Biochemist: The site on this Roadblock/LC7 domain-containing protein from Nitrososphaerota mixes greasy side chains with acidic and basic ones. A minibinder has to cover the grease without stranding a charge away from water.

The target sequence is MNHQQLIDTIMNNDKNIRFTTICNMVGDIEVTGQSEGIEKFLTTEETKENLESAAQAWLHARKTIAKKIGKGLYTLTAYEKLKRVTVPLEDGFLLLATMDNTCDQTQTIDGILKLVHNHA

The starting binder, 69 residues long, is SLELELVIAILKFLIEEMKKTEDPEARASLFRTVVIIVEDTGPPEEVKKLYDEAIDIMEELIEERRAQQ

This is the structural model for those sequences.
């Protein structure tokens, strides 16, 4: 499944997901999906900055943390208004998704991971 | 083993190509190939060291791009 199909499937499977994007490991956006009618909190430039920071954190984790405690599976960052998940893809891209604070974060994250791994 | 020696040679080649290219997207594409190879092979020590080197190149690229903004 290509990256656009993956994003579309993720967004259709869980209505709590506000925004999903896939970028390369320097944060350059490849594809994006946005829920209809959902207010966009960040500008495109703010999104690029956040993707660069996420990519950098994953590069650092691969060097140090993964050698001791294993491969990183995902990150979760919770803000007052939303939650953000990042997932390293097997093809070396990075997926970022944002979700409503009211969702069952465990269920939403497990859904994303299942879809990502089923397309590997 | 012969398969490991081939993997090491391919990774060294990819790393040298990453160093030569100035295009961030091309460098990211080469790095993605490194990721695929490393995660498929499970990493003996020399493969881990090559992976670290490729990661350093990508970290430097991100830092350079931020400095230009």
């Amino acid at each position: 499944m290509n990256h656009q199909q993956l994003i579309d499937t993720i967004m259709n499977n869980d209505k709590n997901i506000r925004f999903t994007t896939i970028c390369n490991m320097v944060g350059d956006i490849e594809v994006t999906g946005q829920s209809e009618g959902i207010e966009k909190f960040l500008t495109t430039e703010e999104t690029k900055e956040n993707l660069e920071s996420a990519a950098q954190a994953w590069l650092h984790a691969r060097k140090t943390i993964a050698k001791k405690i294993g491969k990183g599976l995902y990150t979760l960052t919770a803000y007052e208004k939303l939650k953000r998940v990042t997932v390293p893809l097997e093809d070396g891209f990075l997926l970022l998704a944002t979700m409503d604070n009211t969702c069952d974060q465990t269920q939403t994250i497990d859904g994303i991971l299942k879809l990502v791994h089923n397309h590997a | 083993s012969l398969e490991l020696e081939l993997v090491i040679a391919i990774l060294k080649f990819l790393i040298e190509e990453m160093k030569k290219t100035e295009d961030p997207e091309a460098r990211a594409s080469l790095f993605r190939t490194v990721v695929i190879i490393v995660e498929d092979t499970g990493p003996p020590e020399e493969v881990k060291k090559l992976y670290d080197e490729a990661i350093d190149i990508m970290e430097e690229l991100i830092e350079e791009r931020r400095a230009q903004q």

Structural biologist: All structures and outcomes here are model predictions, and experiments might show otherwise. The binder's second and third helices lie across the target's Met25, Val26 and Leu59. Nearby, the target offers acidic Asp28 and Glu52 and basic Arg62, Lys63 and Lys67. Each mutant is made from and compared with the reference, the best design so far.

Biochemist: What does R66N do in the binder's third helix?

Structural biologist: It ranks worse. Arg66 hydrogen-bonds to the target's Ser53 and Gln56. Asparagine can form such bonds too, but it is uncharged and may be too short. The mutant cannot be placed reliably on the target, so its contacts are unknown.

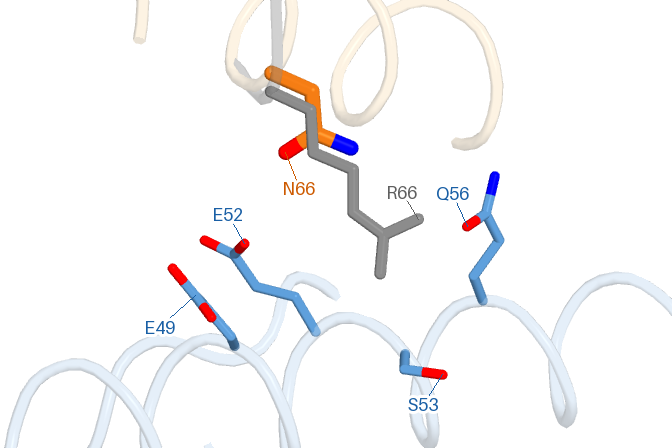
R66N beside target Glu49, Glu52, Ser53 and Gln56, with the old side chain gray, the new one orange and target residues blue. Only one of the repeated predictions is pictured each time, with dashes for its possible hydrogen bonds; the text goes by what most predictions agree on, which may be fewer bonds.

Biochemist: And Y51F, in the same helix?

Structural biologist: Predicted affinity is lower. Tyr51 rests against the target's Arg62 and hydrogen-bonds to it. Phenylalanine keeps the ring without the hydroxyl, which suggests that the bond helps the starting design, though the mutant's position is too uncertain to confirm it.

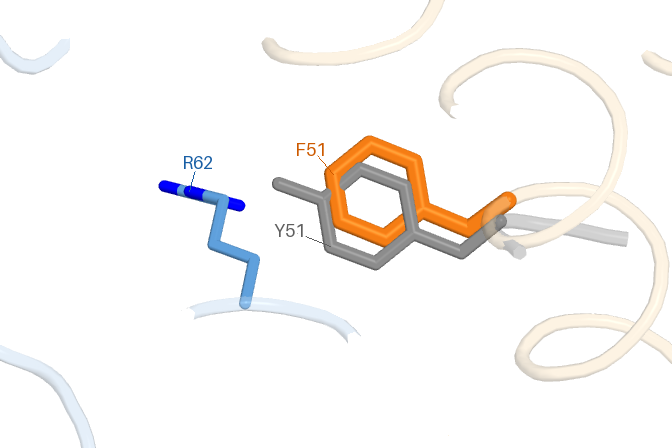
Y51F with target Arg62.

Biochemist: How does R65T fare?

Structural biologist: Worse than the reference. Arg65, on the third helix, forms a salt bridge with Asp28 in a target loop. Threonine has neither the charge nor the length for that, a plausible cause, but there is no trustworthy complex to inspect.

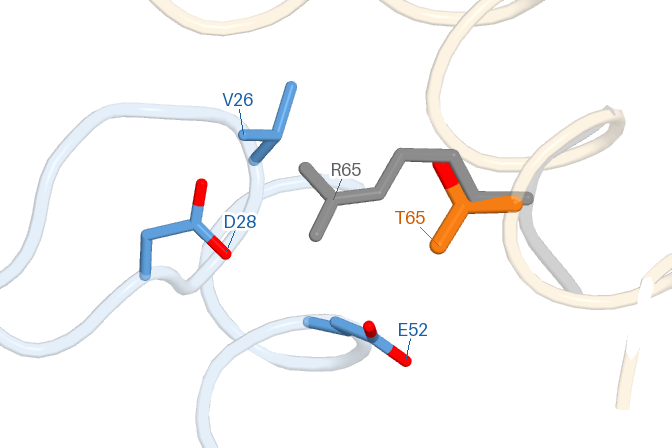
R65T with target Val26, Asp28 and Glu52.

Biochemist: What about E59Y, midway along that helix?

Structural biologist: This mutant ranks worse. The binder's Glu59 lies against the target's Leu59 and pairs with its Lys63. Tyrosine gives up the charge and brings a bulky ring. With the binding geometry unresolved, this result alone cannot separate those effects.

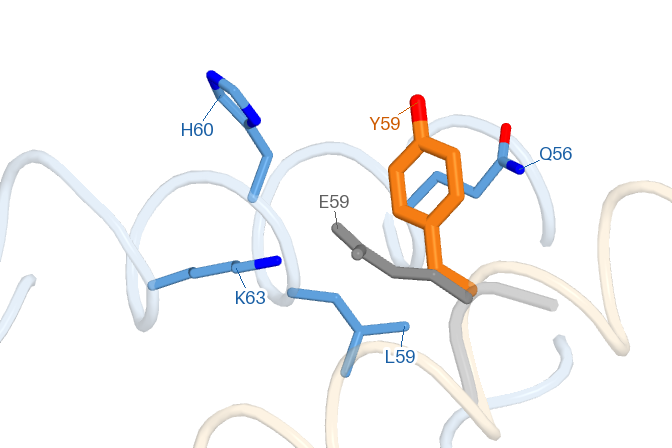
E59Y with target Gln56, Leu59, His60 and Lys63.

Biochemist: And reversing the charge with E59K?

Structural biologist: Predicted affinity is lower here too. Lysine replaces the partner of the target's Lys63 with a like charge, so repulsion is a reasonable guess. Again, no dependable arrangement emerges.

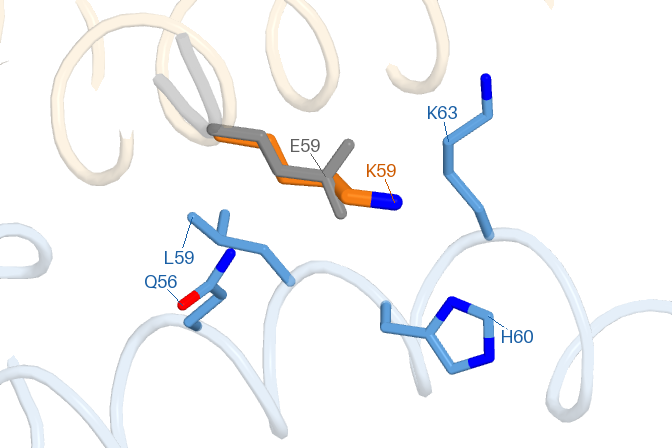
E59K with target Gln56, Leu59, His60 and Lys63.

Biochemist: What happens with P43E, in the loop between the second and third helices?

Structural biologist: It ranks better and becomes the reference. Neither proline nor glutamate makes a lasting contact with the target here, although the binder's Arg65 now touches target Val26. A looser loop or extra negative charge might help, but the contacts don't explain the gain.

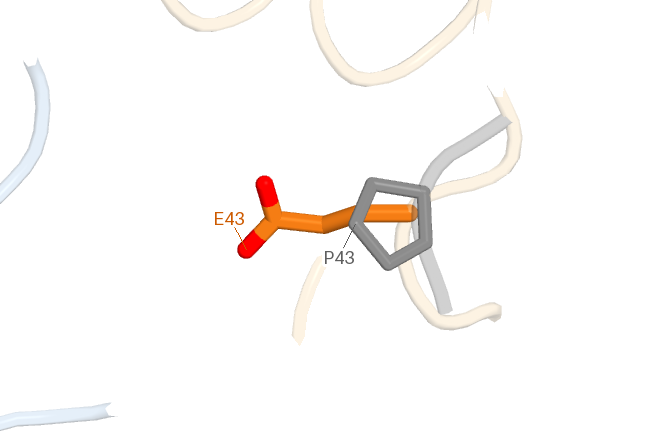
P43E, with no target residue close enough to draw.

Biochemist: With Glu43 in place, what does R32V do?

Structural biologist: It ranks worse, even though an unfavorable approach between binder Glu25 and target Asp28 disappears. Arg32, on the second helix, lies along the target's strand residues Gly92 and Phe93, while valine reaches only Phe93. Arginine's length probably supplies useful surface here, without any salt bridge.

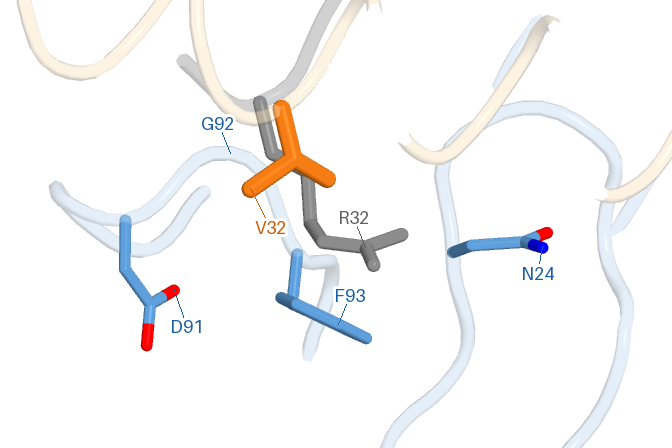
R32V with target Asn24, Asp91, Gly92 and Phe93.

Biochemist: How about E59L?

Structural biologist: Predicted affinity is higher, so the leucine is carried forward. The glutamate's salt bridge to target Lys63 and hydrogen bond to the His60 backbone are gone, as is the contact of binder Arg65 with Val26. In exchange, leucine nestles against the target's Gln56, Leu59 and His60. Covering that surface with a compact nonpolar group seems worth more than the charge pair. Lost charge alone is therefore an unlikely explanation for the tyrosine result.

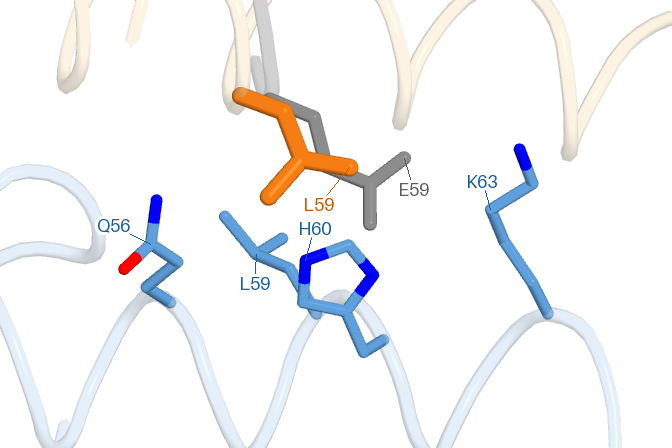
E59L with target Gln56, Leu59, His60 and Lys63.

Biochemist: One helical turn along, what comes of I62F?

Structural biologist: That one ranks worse. Ile62 fits against the target's Val26, Ala55 and Gln56, whereas phenylalanine keeps Val26 and Gln56 but trades Ala55 for Glu52. The binder gains other contacts with Val26, yet its Leu59 leaves target Gln56, its Glu25 loses a hydrogen bond to Asn24, and its Glu39 nears the like-charged Glu90. I infer that the ring fits poorly and disturbs the wider interface.

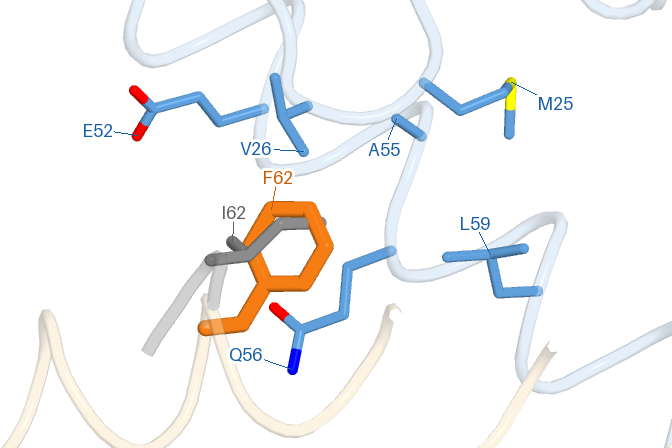
I62F with target Met25, Val26, Glu52, Ala55, Gln56 and Leu59.

Biochemist: And R65Y?

Structural biologist: Predicted affinity is far lower. Tyrosine escapes the arginine's proximity to the target's positive Lys48, but offers Asp28 only a hydrogen bond in place of a salt bridge. Binder Ile62 also loses target Ala55, and binder Glu39 comes against target Glu90. Together with the threonine mutant, this suggests that position 65 needs a long, positive side chain.

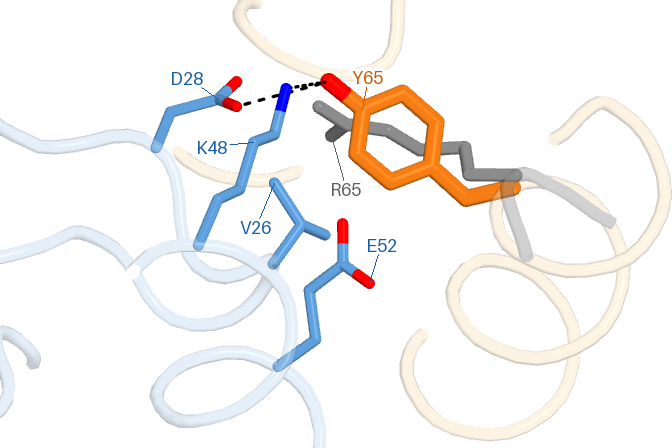
R65Y with target Val26, Asp28, Lys48 and Glu52.

Biochemist: On the second helix, what is the effect of F31K?

Structural biologist: It ranks far worse. Phe31 covers the target's Met25 and Leu59, while lysine finds no consistent partner. The whole binder shifts, its Glu25 and Ala28 leaving target Asn24 and its Arg32 leaving Gly92, while its Ile10 and Phe13 move onto Met25 and Asn24. Burying a charge on that greasy patch would be costly, so the ring probably anchors the original arrangement.

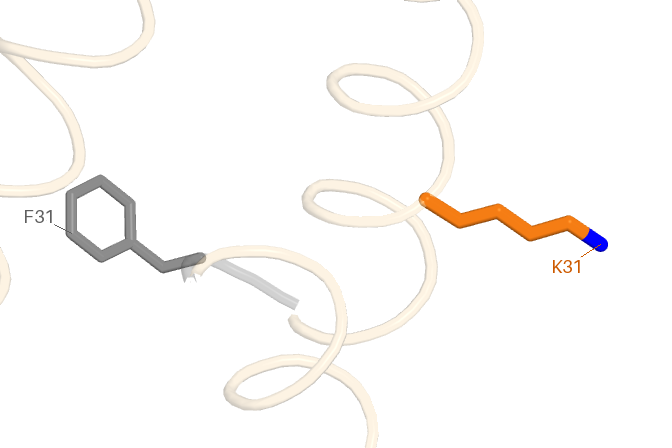
F31K with the old binder laid onto the new pose and no target residue near enough to draw.

Biochemist: What about the binder's K48S, early in the third helix?

Structural biologist: This ranks better and is the new reference. The binder's lysine lies against the target's Lys67, putting like charges together, whereas serine hydrogen-bonds to it. Swapping likely repulsion for a small polar partner would suit this basic edge. Farther away, binder Arg66 gains a salt bridge with target Glu52, which may contribute.

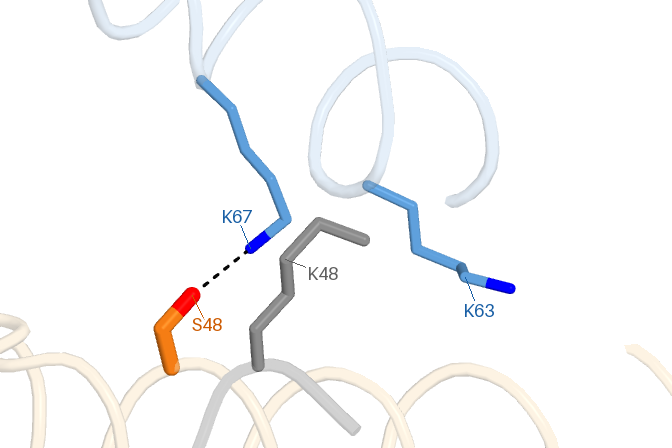
K48S with target Lys63 and Lys67.

Biochemist: How does F31Y compare?

Structural biologist: Predicted affinity is about the same, so Phe31 stays. Tyrosine covers the same target residues, Met25 and Leu59. Binder Met58 picks up target Leu59, while binder Ile62 lets go of Ala55. Set beside the lysine result, the ring appears to be what counts, with the hydroxyl merely tolerated.

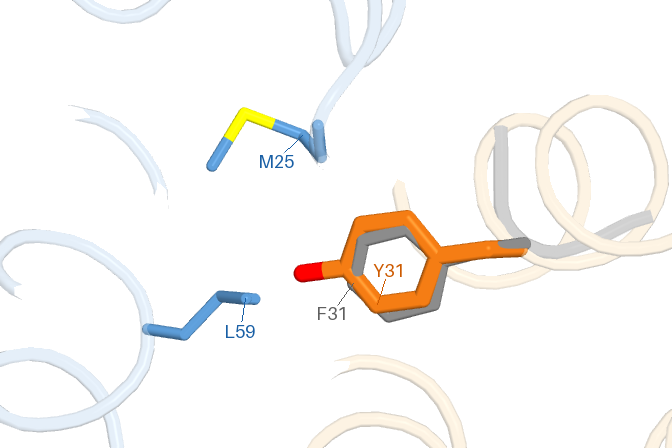
F31Y with target Met25 and Leu59.

Biochemist: And V35E, a turn farther along the second helix?

Structural biologist: Predicted affinity is higher, and Glu35 joins the reference. Valine touches the target's Gly92, while glutamate forms a salt bridge with its Arg62. Binder Met58 also gains target Val26, and binder Glu25 moves clear of Asp28. The new charge pair is the likeliest benefit, and it comes even as binder Arg66 loses its salt bridge to Glu52 and hydrogen bond to Ser53.

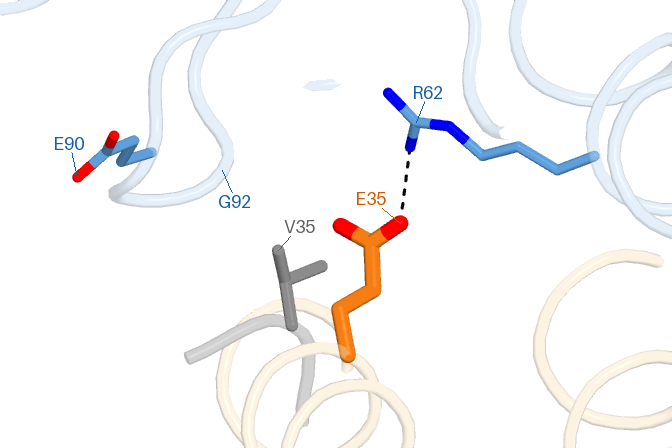
V35E with target Arg62, Glu90 and Gly92.

Biochemist: What does R66K do?

Structural biologist: The ranking is essentially unchanged, and Arg66 is kept. Lysine preserves the hydrogen bond to the target's Gln56, though it no longer leans on Glu52 and Ser53. Since asparagine ranks worse in the starting design, length or positive charge probably matters more than arginine's particular head group.

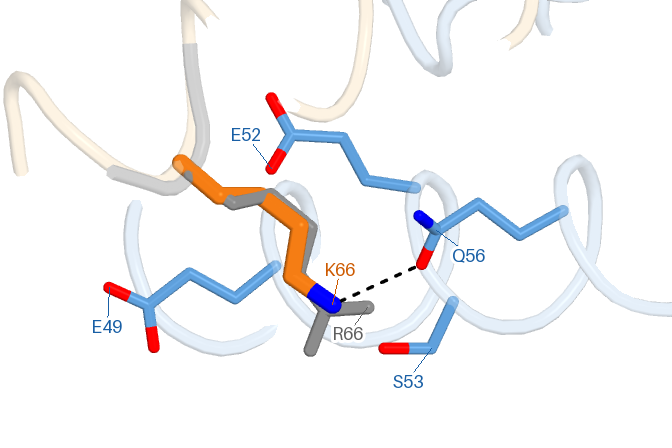
R66K with target Glu49, Glu52, Ser53 and Gln56.

Biochemist: And L59F in the binder?

Structural biologist: It ranks far worse, leaving the reference as it is. Phenylalanine touches the same target residues as leucine, Gln56, Leu59 and His60, so the local contacts don't explain the drop. Elsewhere, binder Met58 loses target Val26, binder Gln69 loses its hydrogen bond to Glu52, and binder Glu25 again nears Asp28, although Arg66 recovers its bonds to Glu52 and Ser53. With tyrosine also ranking worse here, I suspect an aromatic ring is too bulky to let the helix settle.

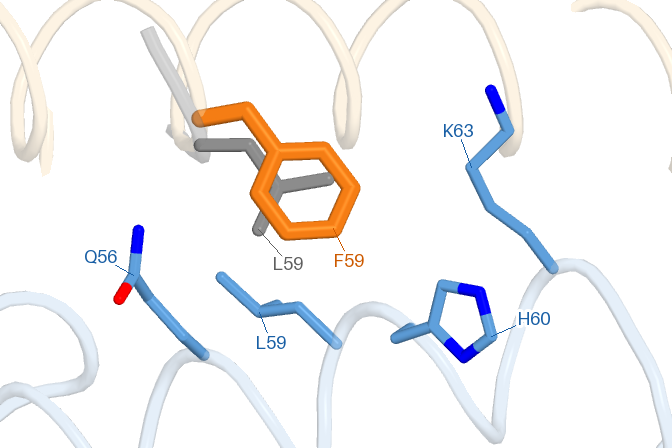
L59F with target Gln56, Leu59, His60 and Lys63.

Biochemist: Which design comes out best overall?

Structural biologist: V35E/P43E/K48S/E59L ranks far better than the start, and its interface is predicted with confidence. In this complex, binder Glu43 does form a salt bridge with target Lys67, and binder Glu39 pairs with Lys71 instead of its original partner, Arg62.

Its sequence is SLELELVIAILKFLIEEMKKTEDPEARASLFRTVEIIVEDTGEPEEVSKLYDEAIDIMLELIEERRAQQ

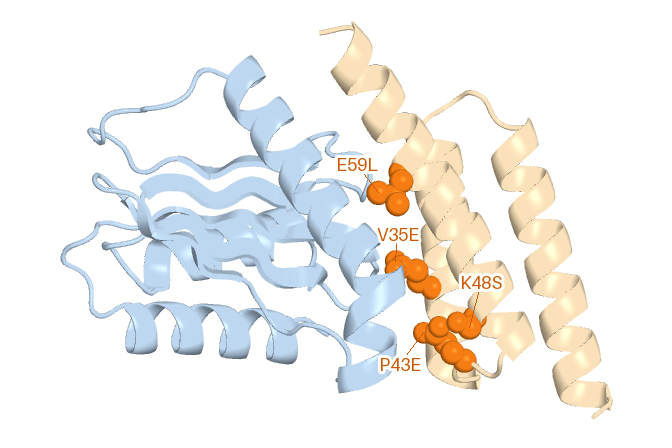
The whole final complex, with the target pale blue, the binder pale orange and side chains that differ from the start as orange spheres.

Biochemist: So what does this target want from a binder?

Structural biologist: The predictions favor a closely fitted nonpolar center. Binder position 31 needs an aromatic ring over the target's Met25 and Leu59, while leucine at 59 and isoleucine at 62 suit the surface around target Val26, Ala55, Gln56 and Leu59. The long Arg32 extends that coverage to the target's Gly92 and Phe93.

Around the center, they favor complementary charges and hydrogen bonds. Binder Glu35 and Tyr51 meet target Arg62, and binder Glu43 and Ser48 meet Lys67. On the acidic side, arginine at 65 pairs with target Asp28, and either arginine or lysine at 66 reaches target Gln56.

They disfavor aromatic rings at binder positions 59, 62 and 65, lysine at 31, 48 or 59, and short side chains at 32, 65 and 66.